The target is a bacterial DUF1330 domain-containing protein.

Target sequence: MGVIMRIIQQFDPAYEREFMALEKQFDALEKQRPDYPKGKRMQPISGGEPAHSLIWQYEFPDLETAYQTLNFFSGDDGHEDLFRQQVAFIRLVKIEFYKSLDF

Starting nanobody, numbered sequentially along the chain: QVQLVESGGGLVQAGGSLRLSCAASGRTFSNLNMAWFRQAPGKEREFVAAVNSNGSTKYADSVKGRFTISRDNAKNTVFLQMNSLKPEDTAVYYCAAAWGLFRAVPERLYEYWGQGTQVTVSS

A model of the two together, with the target as the first chain:
Amino acid sequence: MGVIMRIIQQFDPAYEREFMALEKQFDALEKQRPDYPKGKRMQPISGGEPAHSLIWQYEFPDLETAYQTLNFFSGDDGHEDLFRQQVAFIRLVKIEFYKSLDF
Amino acid sequence: QVQLVESGGGLVQAGGSLRLSCAASGRTFSNLNMAWFRQAPGKEREFVAAVNSNGSTKYADSVKGRFTISRDNAKNTVFLQMNSLKPEDTAVYYCAAAWGLFRAVPERLYEYWGQGTQVTVSS
Repeated sequence: MGVIMRIIQQFDPAYEREFMALEKQFDALEKQRPDYPKGKRMQPISGGEPAHSLIWQYEFPDLETAYQTLNFFSGDDGHEDLFRQQVAFIRLVKIEFYKSLDF
Repeated sequence: QVQLVESGGGLVQAGGSLRLSCAASGRTFSNLNMAWFRQAPGKEREFVAAVNSNGSTKYADSVKGRFTISRDNAKNTVFLQMNSLKPEDTAVYYCAAAWGLFRAVPERLYEYWGQGTQVTVSS
């Protein structure tokens, strides 16, 4: 049974271009490193999140692996350096976990 | 959902000590950055101390050397030991949490907050 983790960032609409430019650098970091999960990036079209949100999502084998991945992100200096640049454009961060259901 | 409940507040004389506790509910305490904030009447809420999911700590200059933050992951609890208390430490103290996705988290990104506990330091 898998677990989906969603990292949801609401960004300031006035700085969408700057936010997205840094997000592309996160994507490049992920693609260059075999130890990074390659999450899917999405923006809401409808639903409970504002349109100026960025959602990063990945499915893990279990909740413990998802939690270990959070510690991995915060422990990586490259990731933290990009966050320090991006944080000025972020209004809110949420993390949600979902159980994958196999019917 | 993370729920945070503070305790340990009260009235203490200047020079005294108090220990605040914050109990977290949920399965994820070890993955949270935990912090204490405080708000005195008529003032903006201000940072006091933080302990990251990896155990590293940070303190506001006004409390360095007097306050110690610590965490007990087995008990899902964060503590604030407050020594050498001064009347200017009088405030409502709030426990707050953010996911340990980042290390340098500004106040606006703390997602979960407790109800606060009053600390009053008399002269």

All structures and binding changes here were predicted by computation, not observed in experiments.

The first variant carried S53→W in the binder's CDR2, where serine only grazed target N71. Predicted binding went up, and this variant became the template, the best design so far and the base for further mutations. W53 packed against target N71 and hydrogen-bonded to S74, while binder N31 and G100 gained hydrogen bonds to N71. The large ring probably steadied this polar patch.

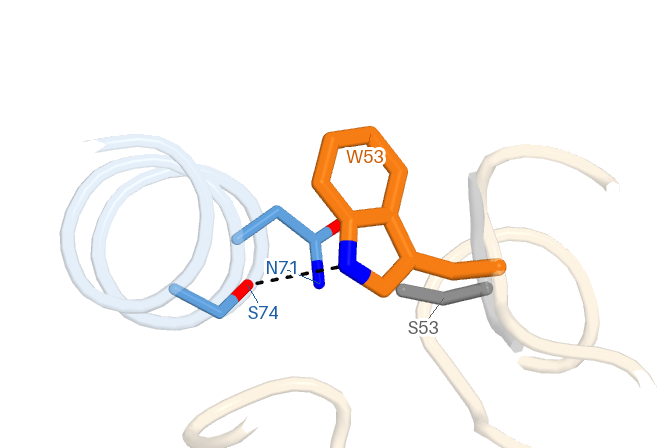
S53→W beside target N71 and S74, with the old side chain gray, the new one orange and target residues blue. Here and below, any dashes link polar atoms that lie close in one sampled model; the text follows the consensus of the predictions, so the two can differ.

F102→L changed a CDR3 residue that rested against target H79 and F83. With leucine in the sequence, computed affinity was much lower. L102 touched target F83 and R84 but not H79, and binder L101 lost target I7. A flat aromatic ring seemed to fit this helical surface better than a branched side chain.

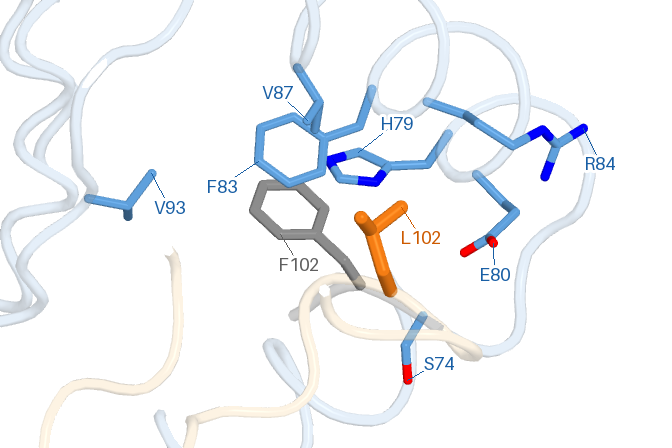
F102→L among target H79, F83 and R84.

R108→W replaced a CDR3 arginine that hydrogen-bonded to the backbone of target V87 and I90. The mutation was predicted to be highly detrimental. Tryptophan kept the bond to target I90 and lay against R91, but lost the bond to V87. Its single ring NH probably could not replace arginine's several donors.

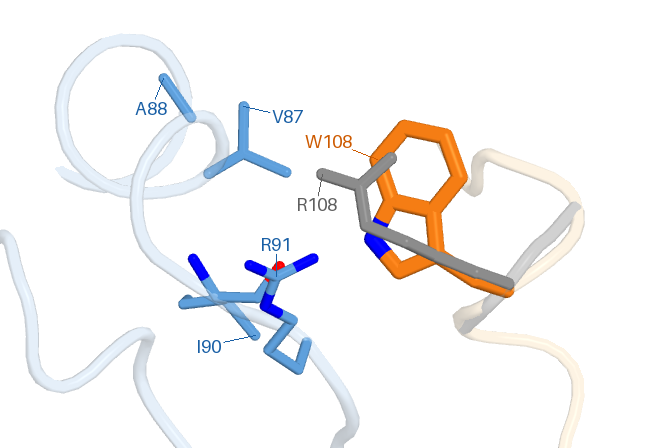
R108→W near target V87, I90 and R91.

Y112→S shortened a CDR3 residue that had only marginal contact with target I95. Next to the template, this variant bound worse in the model. S112 made no lasting target contact, and hydrogen bonds from binder N31 and G100 to target N71 disappeared. Tyrosine may have supported the loop's shape, since its direct contact explained little.

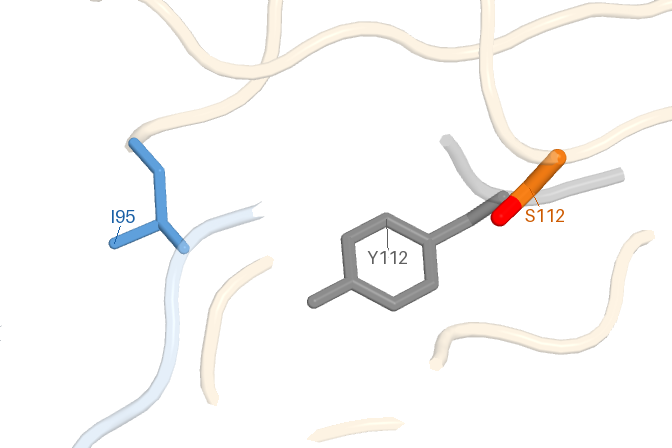
Y112→S near target I95.

L101→V trimmed the CDR3 side chain nestled among target I7, L70, F73 and I95. Predicted binding stayed about level, and the template kept leucine. Valine lost target I7 but held the other hydrophobic contacts, while binder F102 picked up target V93 and binder V105 met target F83. This repacking may have offset the shorter reach.

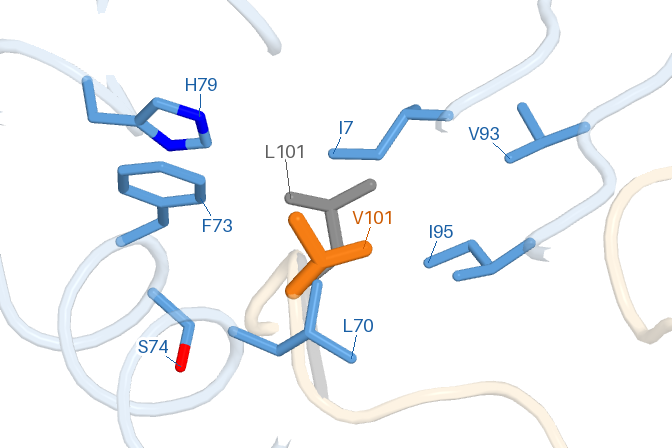
L101→V among target I7, L70, F73 and I95.

R108→E reversed the charge of the binder residue that held the backbone of target V87 and I90. Once glutamate was in place, expected affinity was far lower. E108 lost both bonds and merely brushed target R91, probably because a carboxylate cannot donate hydrogen bonds to backbone carbonyls.

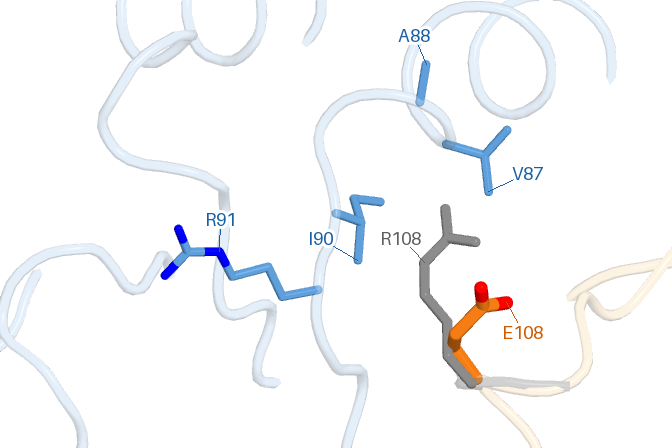
R108→E near target V87, I90 and R91.

G100→R added a long side chain in CDR3, where the glycine backbone hydrogen-bonded to target N71 and S74. The change was predicted to harm binding. R100 packed against target L70 and N71 and bonded to N71 and S74, but binder N31 and W53 lost contacts with N71. Arginine apparently displaced neighbours that were already well placed.

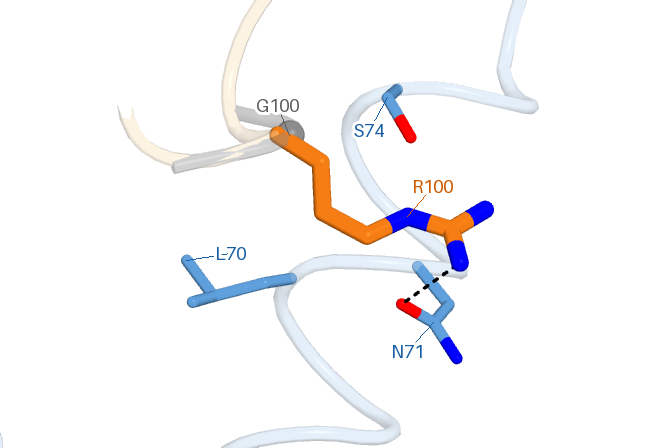
G100→R beside target L70, N71 and S74.

R27→D reversed a CDR1 charge at a position with no persistent target contact. The variant was modelled to bind about as well as the template and was not carried forward. D27 likewise stayed clear of the target, suggesting that charge mattered little here.

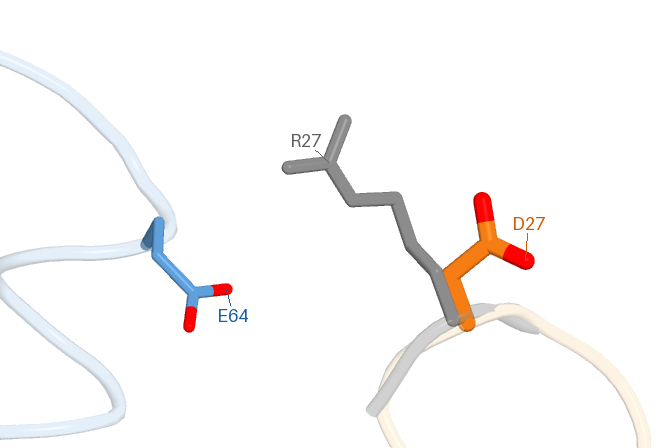
R27→D shown with target E64.

W53→N put a small amide in place of the binder ring that covered target N71 and bonded to S74. Predicted binding fell sharply. N53 hydrogen-bonded to target N71, but the ring's contacts were gone, as were the bonds from binder N31 to N71. A polar contact alone seemed a poor substitute for broad packing.

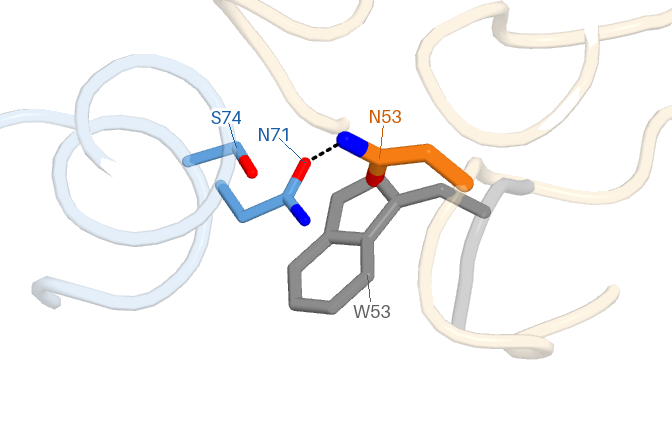
W53→N beside target N71 and S74.

N52→L altered a CDR2 residue that had no stable contact with the target. With this mutation added, computed affinity was higher, and the template now carried S53→W + N52→L. L52 did not engage the target either. Binder A104 gained a backbone hydrogen bond to target E80 and binder R103 lost one to target G75, but the same exchange had accompanied the neutral R27→D. The contacts therefore did not explain the gain.

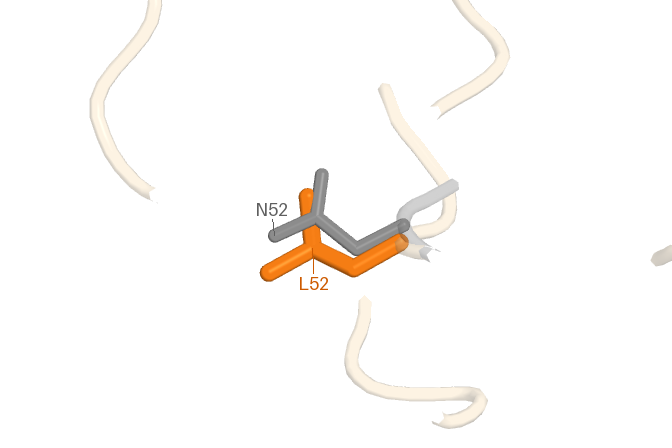
N52→L, with no target residue close enough to be drawn.

L101→Y placed a larger, aromatic side chain where the binder's leucine touched target I7, L70, F73 and I95 and shared a backbone hydrogen bond with S74. It was predicted to be detrimental. Tyrosine kept the packing and reached target H79, but the backbone bond vanished and binder F102 lost its own contact with H79. The extra bulk probably shifted the loop.

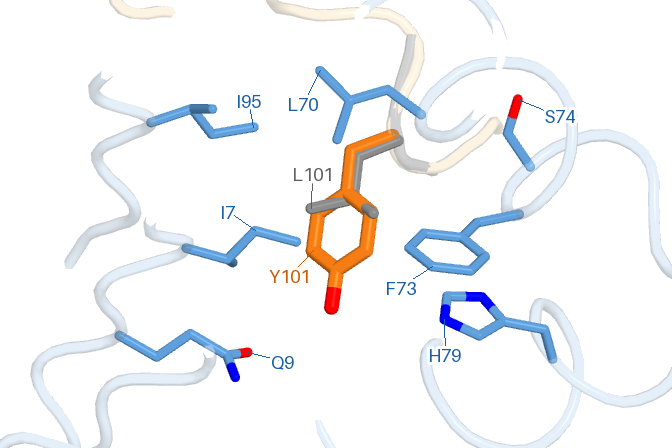
L101→Y among target I7, L70, F73, S74, H79 and I95.

W53→S restored the binder's original serine, removing the ring that engaged target N71 and S74. Compared with the template, the variant was expected to bind worse. S53 only skimmed those residues, and the backbones of binder N31 and G100 lost their bonds to target N71. Tryptophan thus appeared to remain useful alongside L52.

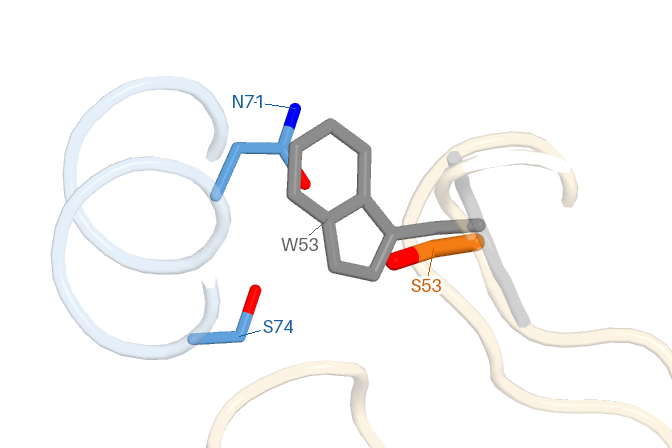
W53→S beside target N71 and S74.

P106→W replaced a CDR3 proline that leaned on target V87. Modelled binding went down. W106 still touched V87, but binder L101 and R103 lost contacts with target S74, and binder F102 lost target H79. Proline's rigidity may have helped position that preceding stretch of the loop.

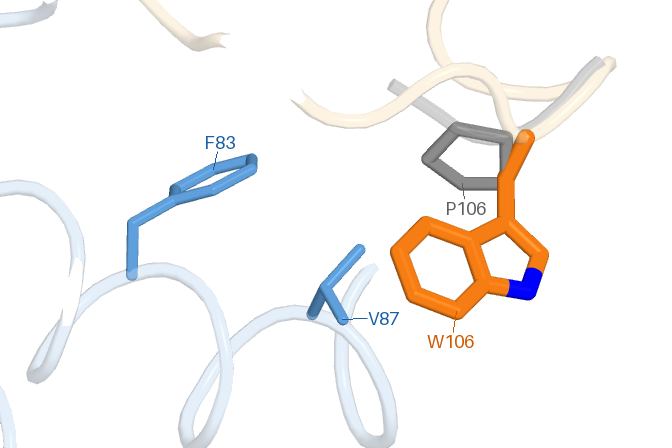
P106→W near target F83 and V87.

L109→E introduced a charge where the CDR3 leucine sat among target F83, I90, L92 and V93. With glutamate there, predicted affinity was much lower. The binder could not be placed reliably, so new contacts were unknown. Burying a carboxylate in so hydrophobic a patch would likely be costly.

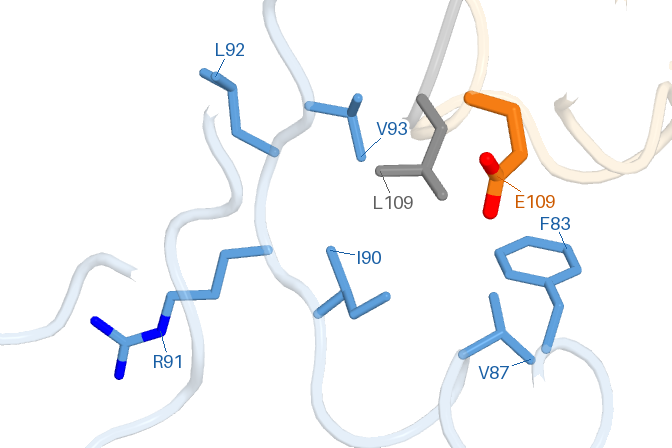
L109→E laid onto the template's pose, with target F83, I90, L92 and V93.

R108→D substituted a short acid for the binder arginine that reached the backbone of target V87 and I90. This was predicted to be very damaging, and no dependable binding geometry emerged. Like glutamate, aspartate presumably offered those carbonyls a repulsive charge and no donor.

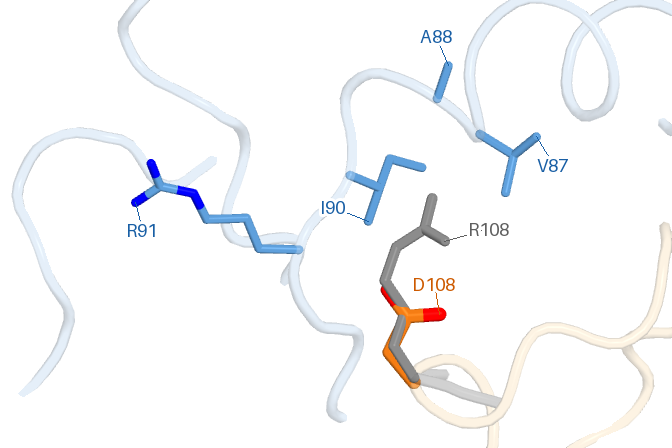
R108→D laid onto the template's pose, with target V87, I90 and R91.

L109→G removed the binder side chain that contacted target F83, I90, L92 and V93. Beside the template, the variant was computed to bind far worse, and its position on the target was uncertain. Because glycine added no charge, the result suggested that the hydrophobic filling itself mattered, although added flexibility could have contributed.

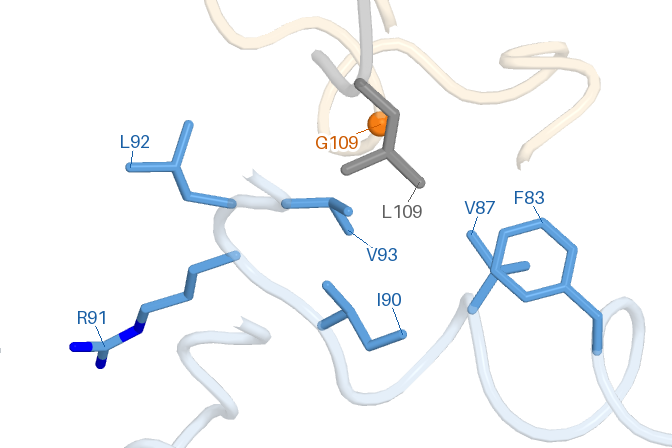
L109→G with target F83, I90, L92 and V93.

W99→M exchanged the CDR3 ring spanning target Y67, L70, I95 and F97 for a flexible chain. Predicted binding dropped steeply, and the model gave no trustworthy arrangement of the complex. Methionine, though hydrophobic, probably lacked the breadth and stiffness to cover this surface.

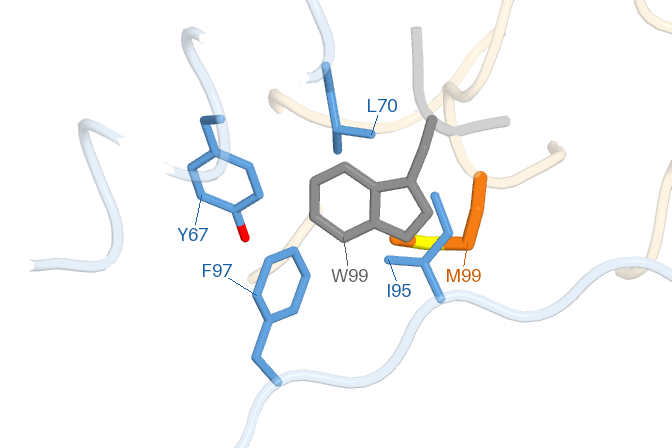
W99→M with target Y67, L70, I95 and F97.

The best design overall carried S53→W + N52→L and was predicted to bind far better than the starting nanobody, with a confidently modelled interface.

Final sequence: QVQLVESGGGLVQAGGSLRLSCAASGRTFSNLNMAWFRQAPGKEREFVAAVLWNGSTKYADSVKGRFTISRDNAKNTVFLQMNSLKPEDTAVYYCAAAWGLFRAVPERLYEYWGQGTQVTVSS

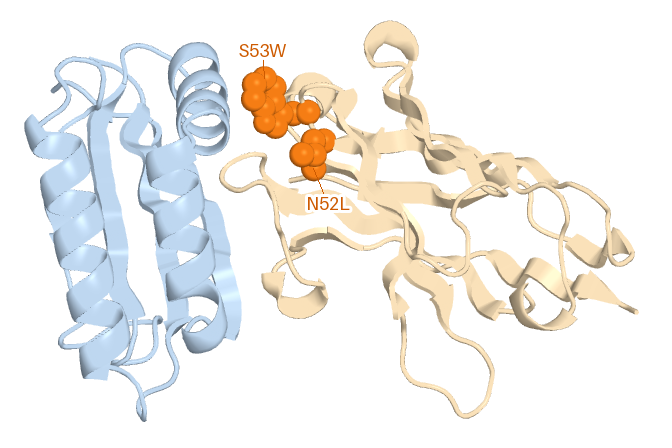
The whole final complex, with the target pale blue, the binder pale orange and the side chains from S53→W + N52→L as orange spheres.

The predictions favored a binder whose CDR3 covered the hydrophobic surface formed by the target's helices and strands. That meant a broad aromatic at binder W99, a medium aliphatic at 101 (leucine or valine), an aromatic at F102 against target H79 and F83, and leucine at binder 109 against target F83, I90, L92 and V93. Binder R108 supplied long-reaching donors to the target backbone, and no replacement tried came close. Binder R103 formed a salt bridge with target D77, though its contribution was never tested.

Around target N71 and S74, the predictions favored tryptophan at binder 53 and glycine at 100, which appeared to leave room for binder N31 to hydrogen-bond. They also preferred binder L52, P106 and Y112, possibly for their effects on loop shape. The changes to avoid were acids at binder 108 or 109, tryptophan at 108, smaller side chains at 53, 99, 102, 109 or 112, and added bulk at 100, 101 or 106.